# Sequence variants of an antibody Fv against muconolactone Delta-isomerase

The binder covers two helices of muconolactone Delta-isomerase and the loops beside them. One helix presents R22, L23, E26, R30, D33 and L34; the other presents E63, T66, L67 and S70, with V39 at the edge. The surface mixes charged residues with greasy patches. Structures and outcomes alike are computed, not measured: each effect on binding is a call drawn from how a structure prediction model rated the interface.

Prefixes H: and L: mark the binder's heavy and light chains, numbered sequentially; residues without a prefix belong to the target.

Target: MLFHVRMDVTIPPELDPDVRTRLVAEERERALDLQRSGVWPQLWRIVGKYSNISIFDVTTGDELHTLLSSLPLFPYMTIEVTALATHPSKLMP

Starting design, the first working design: VH: EVHLVESGGGLVQPGRSLRLSCAASGFTFDDYAMHWVRQAPGKGLEWVSDIDIDDSDTGYADSVKGRFTVSRDNAKNSLYLQMNSLRGEDTAIYYCAKPFNPLGGSLLIEMNVWGQGTTVTVSS VL: DIQMTQSPILLSASVGDRVTITCRASQSISLYLNWYQQRTNGSPRLLIYAAKILKSGVPSRFSGSGSGTDFTLTINSLQPDDEADYYCQQGQSGLPVTFGAGTRLEIK

## 1. H:N101L with H:P102S

Both swaps fall in CDR-H3. H:N101 hydrogen-bonds to R30 and to the backbone of S70, while H:P102 packs on L23. Here the pair lowers predicted binding, by a plain margin, and the working design stays as it was. Neither new side chain can be placed with confidence, so the contacts cannot say which swap is responsible.

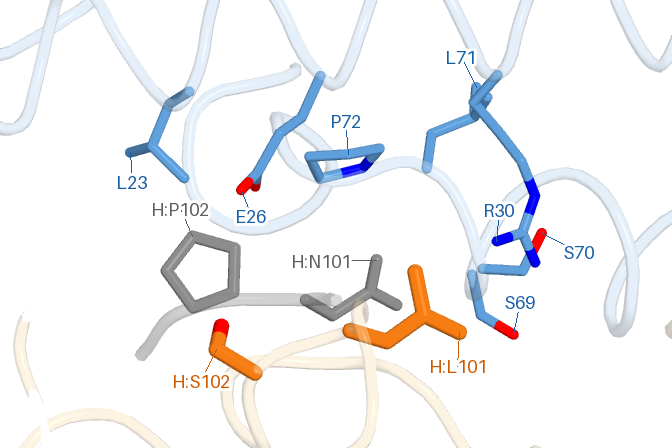
H:N101L and H:P102S near target residues L23, E26, R30 and P72, with the old side chains in gray, the new ones in orange and the target in blue. These views use one predicted model apiece and draw its polar contacts as dashes; the text goes by what most predictions agree on, which may be fewer bonds.

## 2. H:D31G with H:P102S

H:D31, in CDR-H1, only grazes V19. H:P102 again starts from its packing on L23. Taken together, the two swaps seem to help predicted binding, plainly, and this variant becomes the working design. H:S102 now hydrogen-bonds to E26 through both side chain and backbone, H:E110 forms a salt bridge with R30, and H:F100 packs on E26. A small polar serine probably suits the acidic E26, though H:D31G may contribute.

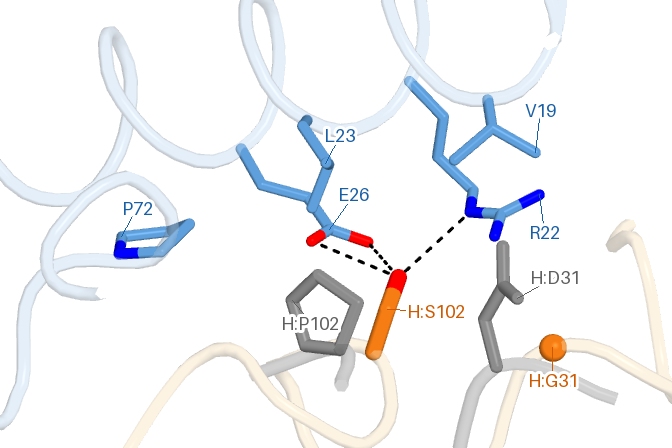
H:P102S and H:D31G near target residues V19, R22, L23 and E26.

## 3. H:P99E with H:N101L

H:P99 has no steady contact with the target. H:N101 now keeps only its side-chain hydrogen bond to the backbone of S70. Under this pair, the interface is predicted to become plainly stronger, and the variant is carried forward. H:L101 packs on E26, R30 and P72, and H:T28 gains packing on R22; H:E99 still touches nothing steadily. The likely gain is greasy contact with P72, but the two swaps are not separated.

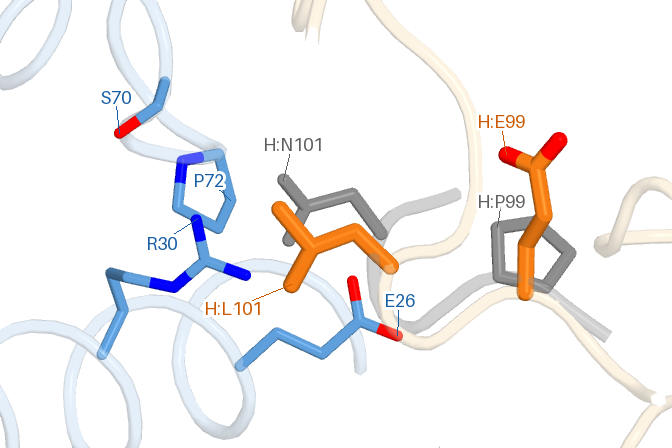
H:N101L and H:P99E near target residues E26, R30, S70 and P72.

## 4. H:S106N with L:Y49H

H:S106 lightly touches S69 and S70. L:Y49, a framework residue beside CDR-L2, packs on R30 and D33 and hydrogen-bonds to both. Binding to the target is predicted to be greatly diminished by this pair, so the working design stands. L:H49 retains packing on R30 and a hydrogen bond to D33, but loses the rest. H:L101 and H:T28 also lose their packing on R30 and R22. Histidine's smaller ring probably covers less of this charged patch.

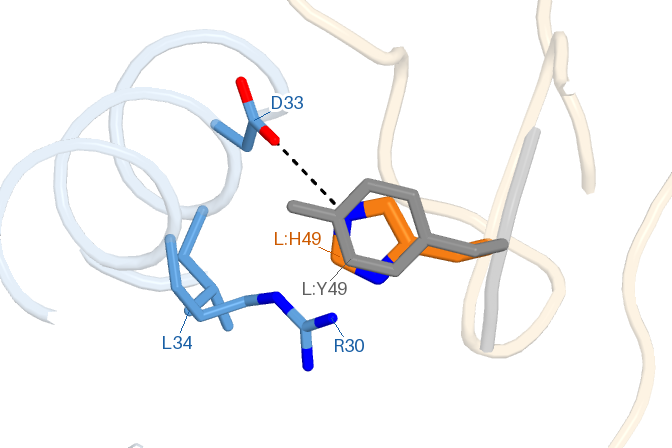
L:Y49H near target residues R30, D33 and L34.

## 5. H:F100L with L:S56G

H:F100, in CDR-H3, packs on E29. L:S56, in CDR-L2, hydrogen-bonds to D33 through its backbone. What follows for predicted binding is a plain enhancement, and the variant becomes the working design. H:L100 makes only slight contact with E26 and R30, while L:G56 keeps the backbone bond, which needs no side chain. The listed contacts do not explain the gain.

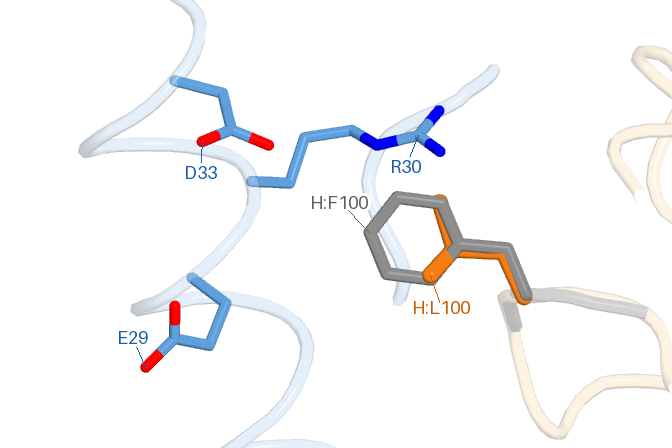
H:F100L near target residues E29, R30 and D33.

## 6. L:Y32F with L:I53M

L:Y32, in CDR-L1, packs on T66. L:I53, in CDR-L2, packs on D33, L34, S37, V39 and L67. Here the pair sharply lowers predicted binding, and the working design is kept. Neither new side chain has a confident position. One possibility is that long, flexible methionine fills the greasy spot less well than compact isoleucine.

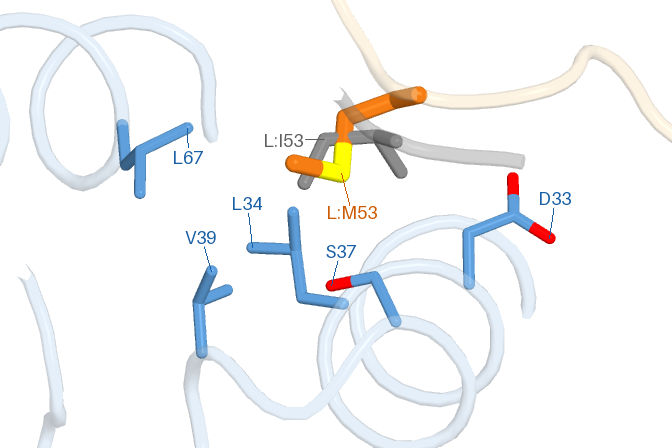
L:I53M near target residues L34, S37, V39 and L67.

## 7. L:Y49R with L:A50Y

L:Y49 packs on R30 and D33 and hydrogen-bonds to D33. Its neighbor L:A50 makes slight contact with L67. Together these swaps seem to hurt predicted binding badly, and the variant is set aside. Neither replacement is placed with confidence. Arginine at L:49 would probably bring positive charge close to R30, which is also positive.

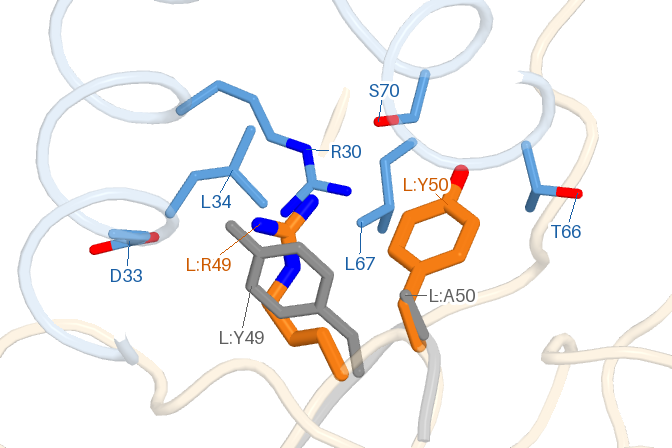
L:Y49R and L:A50Y near target residues R30, D33, T66 and L67.

## 8. H:Y32K with H:S102G

H:Y32, in CDR-H1, packs on R22 and hydrogen-bonds to E26. H:S102 packs on R22, hydrogen-bonds to R22 and E26, and adds a backbone bond to E26. Under this pair, the interface is predicted to become much weaker; the working design remains. H:K32 hardly reaches E26, H:G102 has no steady contact, and H:L101 no longer packs on R30. Glycine has no side chain to replace serine's hydrogen bonds, a likely part of the loss.

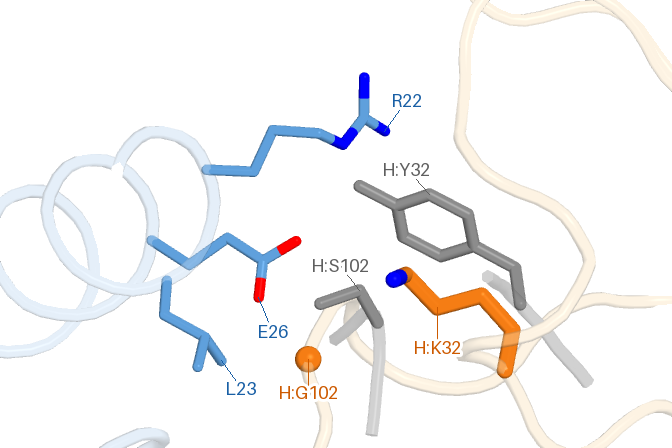
H:S102G and H:Y32K near target residues R22, L23 and E26.

## 9. L:Y32E with L:L54R

L:Y32 packs on T66, and L:L54 hydrogen-bonds to S37 through its backbone. Binding is predicted to be essentially unaffected by this pair, and the working design is retained. L:E32 loses steady contact. L:R54 keeps the backbone bond to S37 and adds a side-chain bond to the backbone of R36. The new polar contact may offset the lost packing.

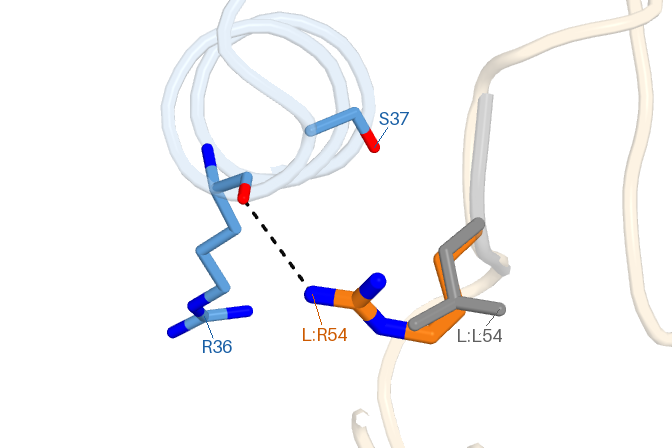
L:L54R near target residues R36 and S37.

## 10. H:L101R with L:I53L

H:L101 packs on E26, R30 and P72; L:I53 packs on D33, L34, S37, V39 and L67. What follows for predicted binding is a large impairment, and the working design stays. H:R101 instead hydrogen-bonds to the backbones of S69, S70 and L71, while L:L53 packs only on L34. The new polar bonds probably do not repay the greasy packing lost at both positions.

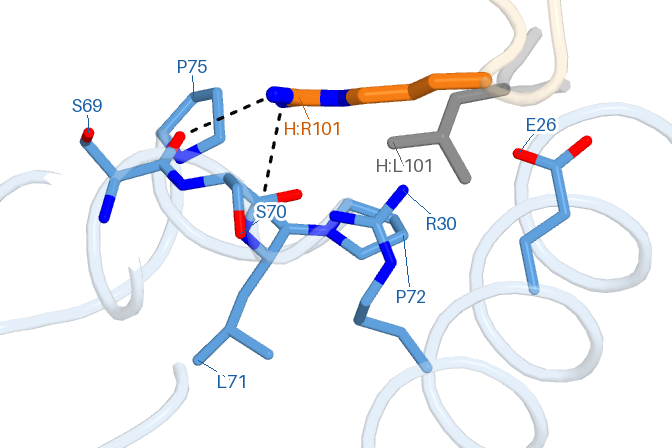
H:L101R near target residues E26, R30, S70, L71 and P72.

## 11. L:Y49N with L:K52P

L:Y49 packs on R30 and D33 and hydrogen-bonds to D33. L:K52, in CDR-L2, packs on V39 and forms a salt bridge with E63. Here the pair lowers predicted binding by a wide margin, so nothing is carried forward. L:N49 hardly touches R30, and L:P52 only skims S37 and V39. Uncharged proline cannot replace lysine's salt bridge, a likely contributor alongside the lost tyrosine.

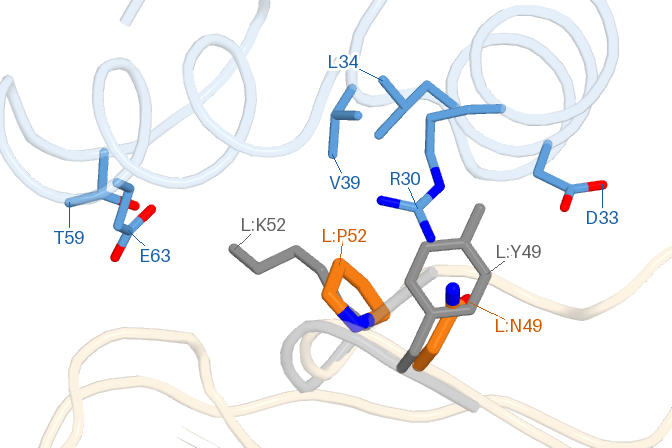
L:Y49N and L:K52P near target residues R30, D33, V39 and E63.

## 12. L:L31Y with L:Y49D

L:L31, in CDR-L1, packs on E63, T66 and L67. L:Y49 has the same contacts with R30 and D33 as before. Together the swaps seem to hurt predicted binding severely, and the working design stands. Neither new side chain is placed with confidence. Aspartate at L:49 would probably set a negative charge near the like-charged D33.

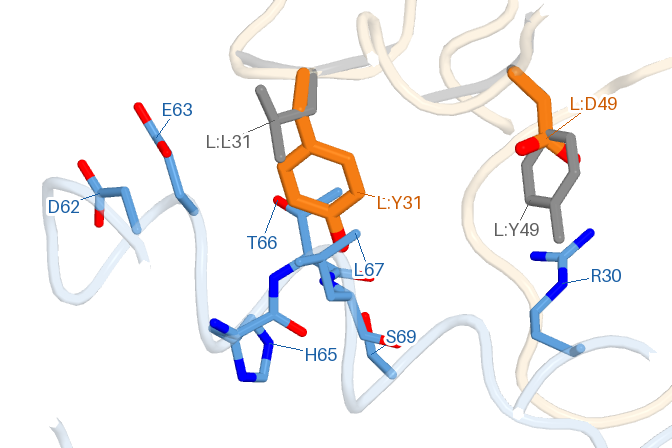
L:L31Y and L:Y49D near target residues R30, E63, T66 and L67, with the variant laid onto the earlier design's pose.

## 13. H:L107G with L:L95I

H:L107, in CDR-H3, and L:L95, in CDR-L3, both lack steady contact with the target. Under this pair, the interface is predicted to become neither stronger nor weaker, and the working design is kept. The replacements make no steady contact either, which fits the flat result.

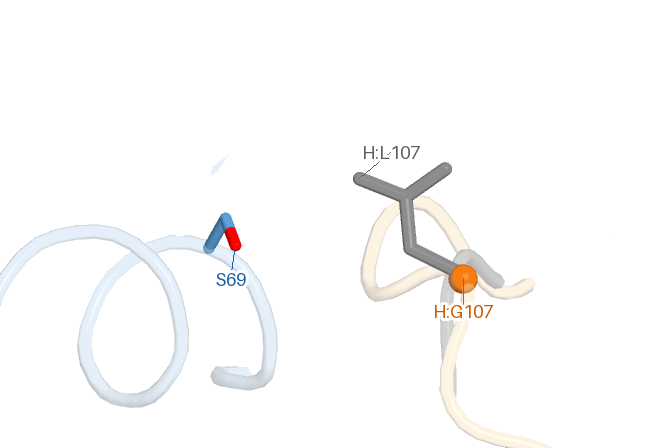
H:L107G near target residue S69.

## 14. H:E99V with L:G56S

H:E99 has no steady target contact, and L:G56 holds its backbone hydrogen bond to D33. Binding is predicted to be greatly diminished by this pair; the working design remains. H:V99 touches nothing steadily, and L:S56 keeps the backbone bond. Elsewhere, H:L101 loses its packing on E26 and R30, and H:T28 loses R22, despite new packing by H:L107 on S69 and H:L108 on S70. The swapped residues' own contacts do not explain the drop.

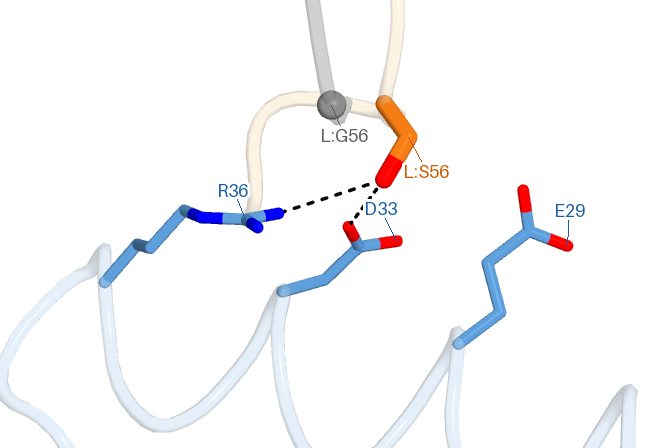
L:G56S near target residues E29, D33 and R36.

## 15. H:L100R with H:E110Y

H:L100 lightly touches E26 and R30, while H:E110, also in CDR-H3, forms a salt bridge with R30. What follows for predicted binding is a large impairment, and the variant is not adopted. H:R100 makes the same slight contacts, but H:Y110 makes none that is steady. H:L101 also loses R30 and P72, though it gains packing on L23. Losing the negative partner of R30 is a likely cost.

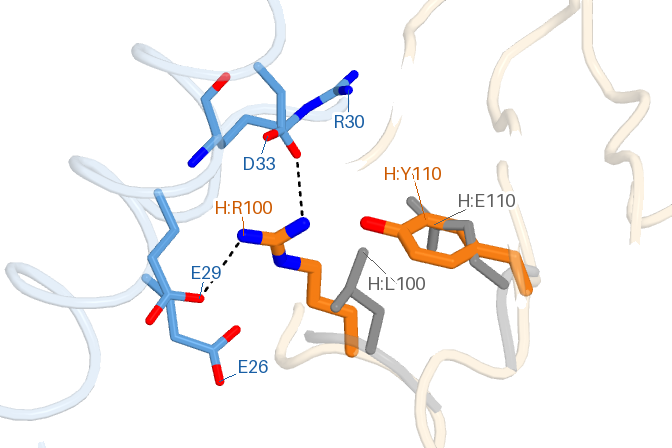
H:L100R and H:E110Y near target residues E26, E29, R30 and D33.

## 16. H:L108Y with L:G56R

H:L108, in CDR-H3, just touches R30; L:G56 hydrogen-bonds to D33 through its backbone. Here the pair keeps predicted binding about steady, and the working design is unchanged. H:Y108 hydrogen-bonds to R30 and packs on S70. L:R56 keeps the backbone bond, adds a salt bridge with E29 and packs on R36. Like charges at L:R56 and R36 may offset some of the benefit.

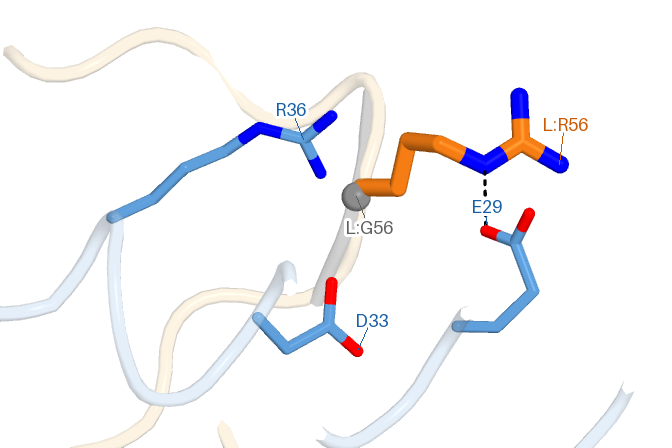
L:G56R near target residues E29, D33 and R36.

## The best design

The best design is variant 5, predicted to bind far better than the start. It carries H:D31G, H:P99E, H:F100L, H:N101L, H:P102S and L:S56G.

Final design: VH: EVHLVESGGGLVQPGRSLRLSCAASGFTFDGYAMHWVRQAPGKGLEWVSDIDIDDSDTGYADSVKGRFTVSRDNAKNSLYLQMNSLRGEDTAIYYCAKELLSLGGSLLIEMNVWGQGTTVTVSS VL: DIQMTQSPILLSASVGDRVTITCRASQSISLYLNWYQQRTNGSPRLLIYAAKILKGGVPSRFSGSGSGTDFTLTINSLQPDDEADYYCQQGQSGLPVTFGAGTRLEIK

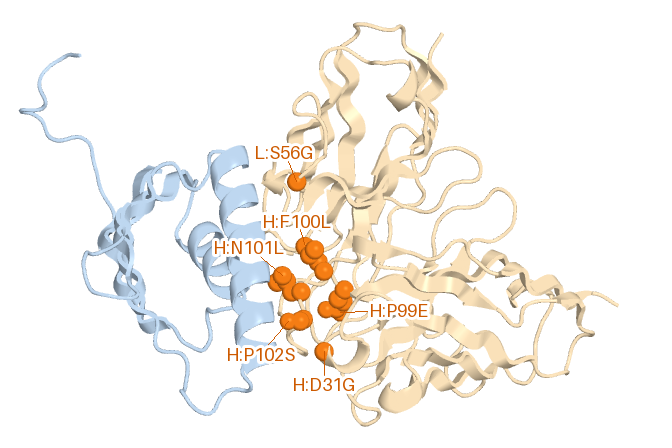
The whole final complex, with the target in pale blue, the binder in pale orange and the side chains that differ from the start as orange spheres.

## What this target wants from a binder

The predictions favor a binder that matches the charged helix while filling its greasy edges. L:Y49 is the clearest case: histidine, arginine, asparagine and aspartate all accompany large predicted losses, so an aromatic side chain that can also hydrogen-bond looks valuable beside R30 and D33. Every one of those swaps had a partner, however.

At H:101, leucine suits E26, R30 and P72 in the best design, but its gain depends on context, since it also appears in the weaker first variant. At H:102, small, polar serine serves R22 and E26, with the same caution. Isoleucine at L:53 is favored against L34, V39 and L67; even methionine and leucine accompany large losses there. An acid at H:110 suits R30, and lysine at L:52 suits E63, though neither is tested alone.

L:56 contributes mainly through its backbone bond to D33, which persists with serine, glycine or arginine. L:32, L:54, H:107, H:108 and L:95 each accept at least one swap without predicted loss. The changes to avoid are those that strip greasy packing from H:101 or L:53, remove charge partners of R30 or E63, or replace the tyrosine at L:49.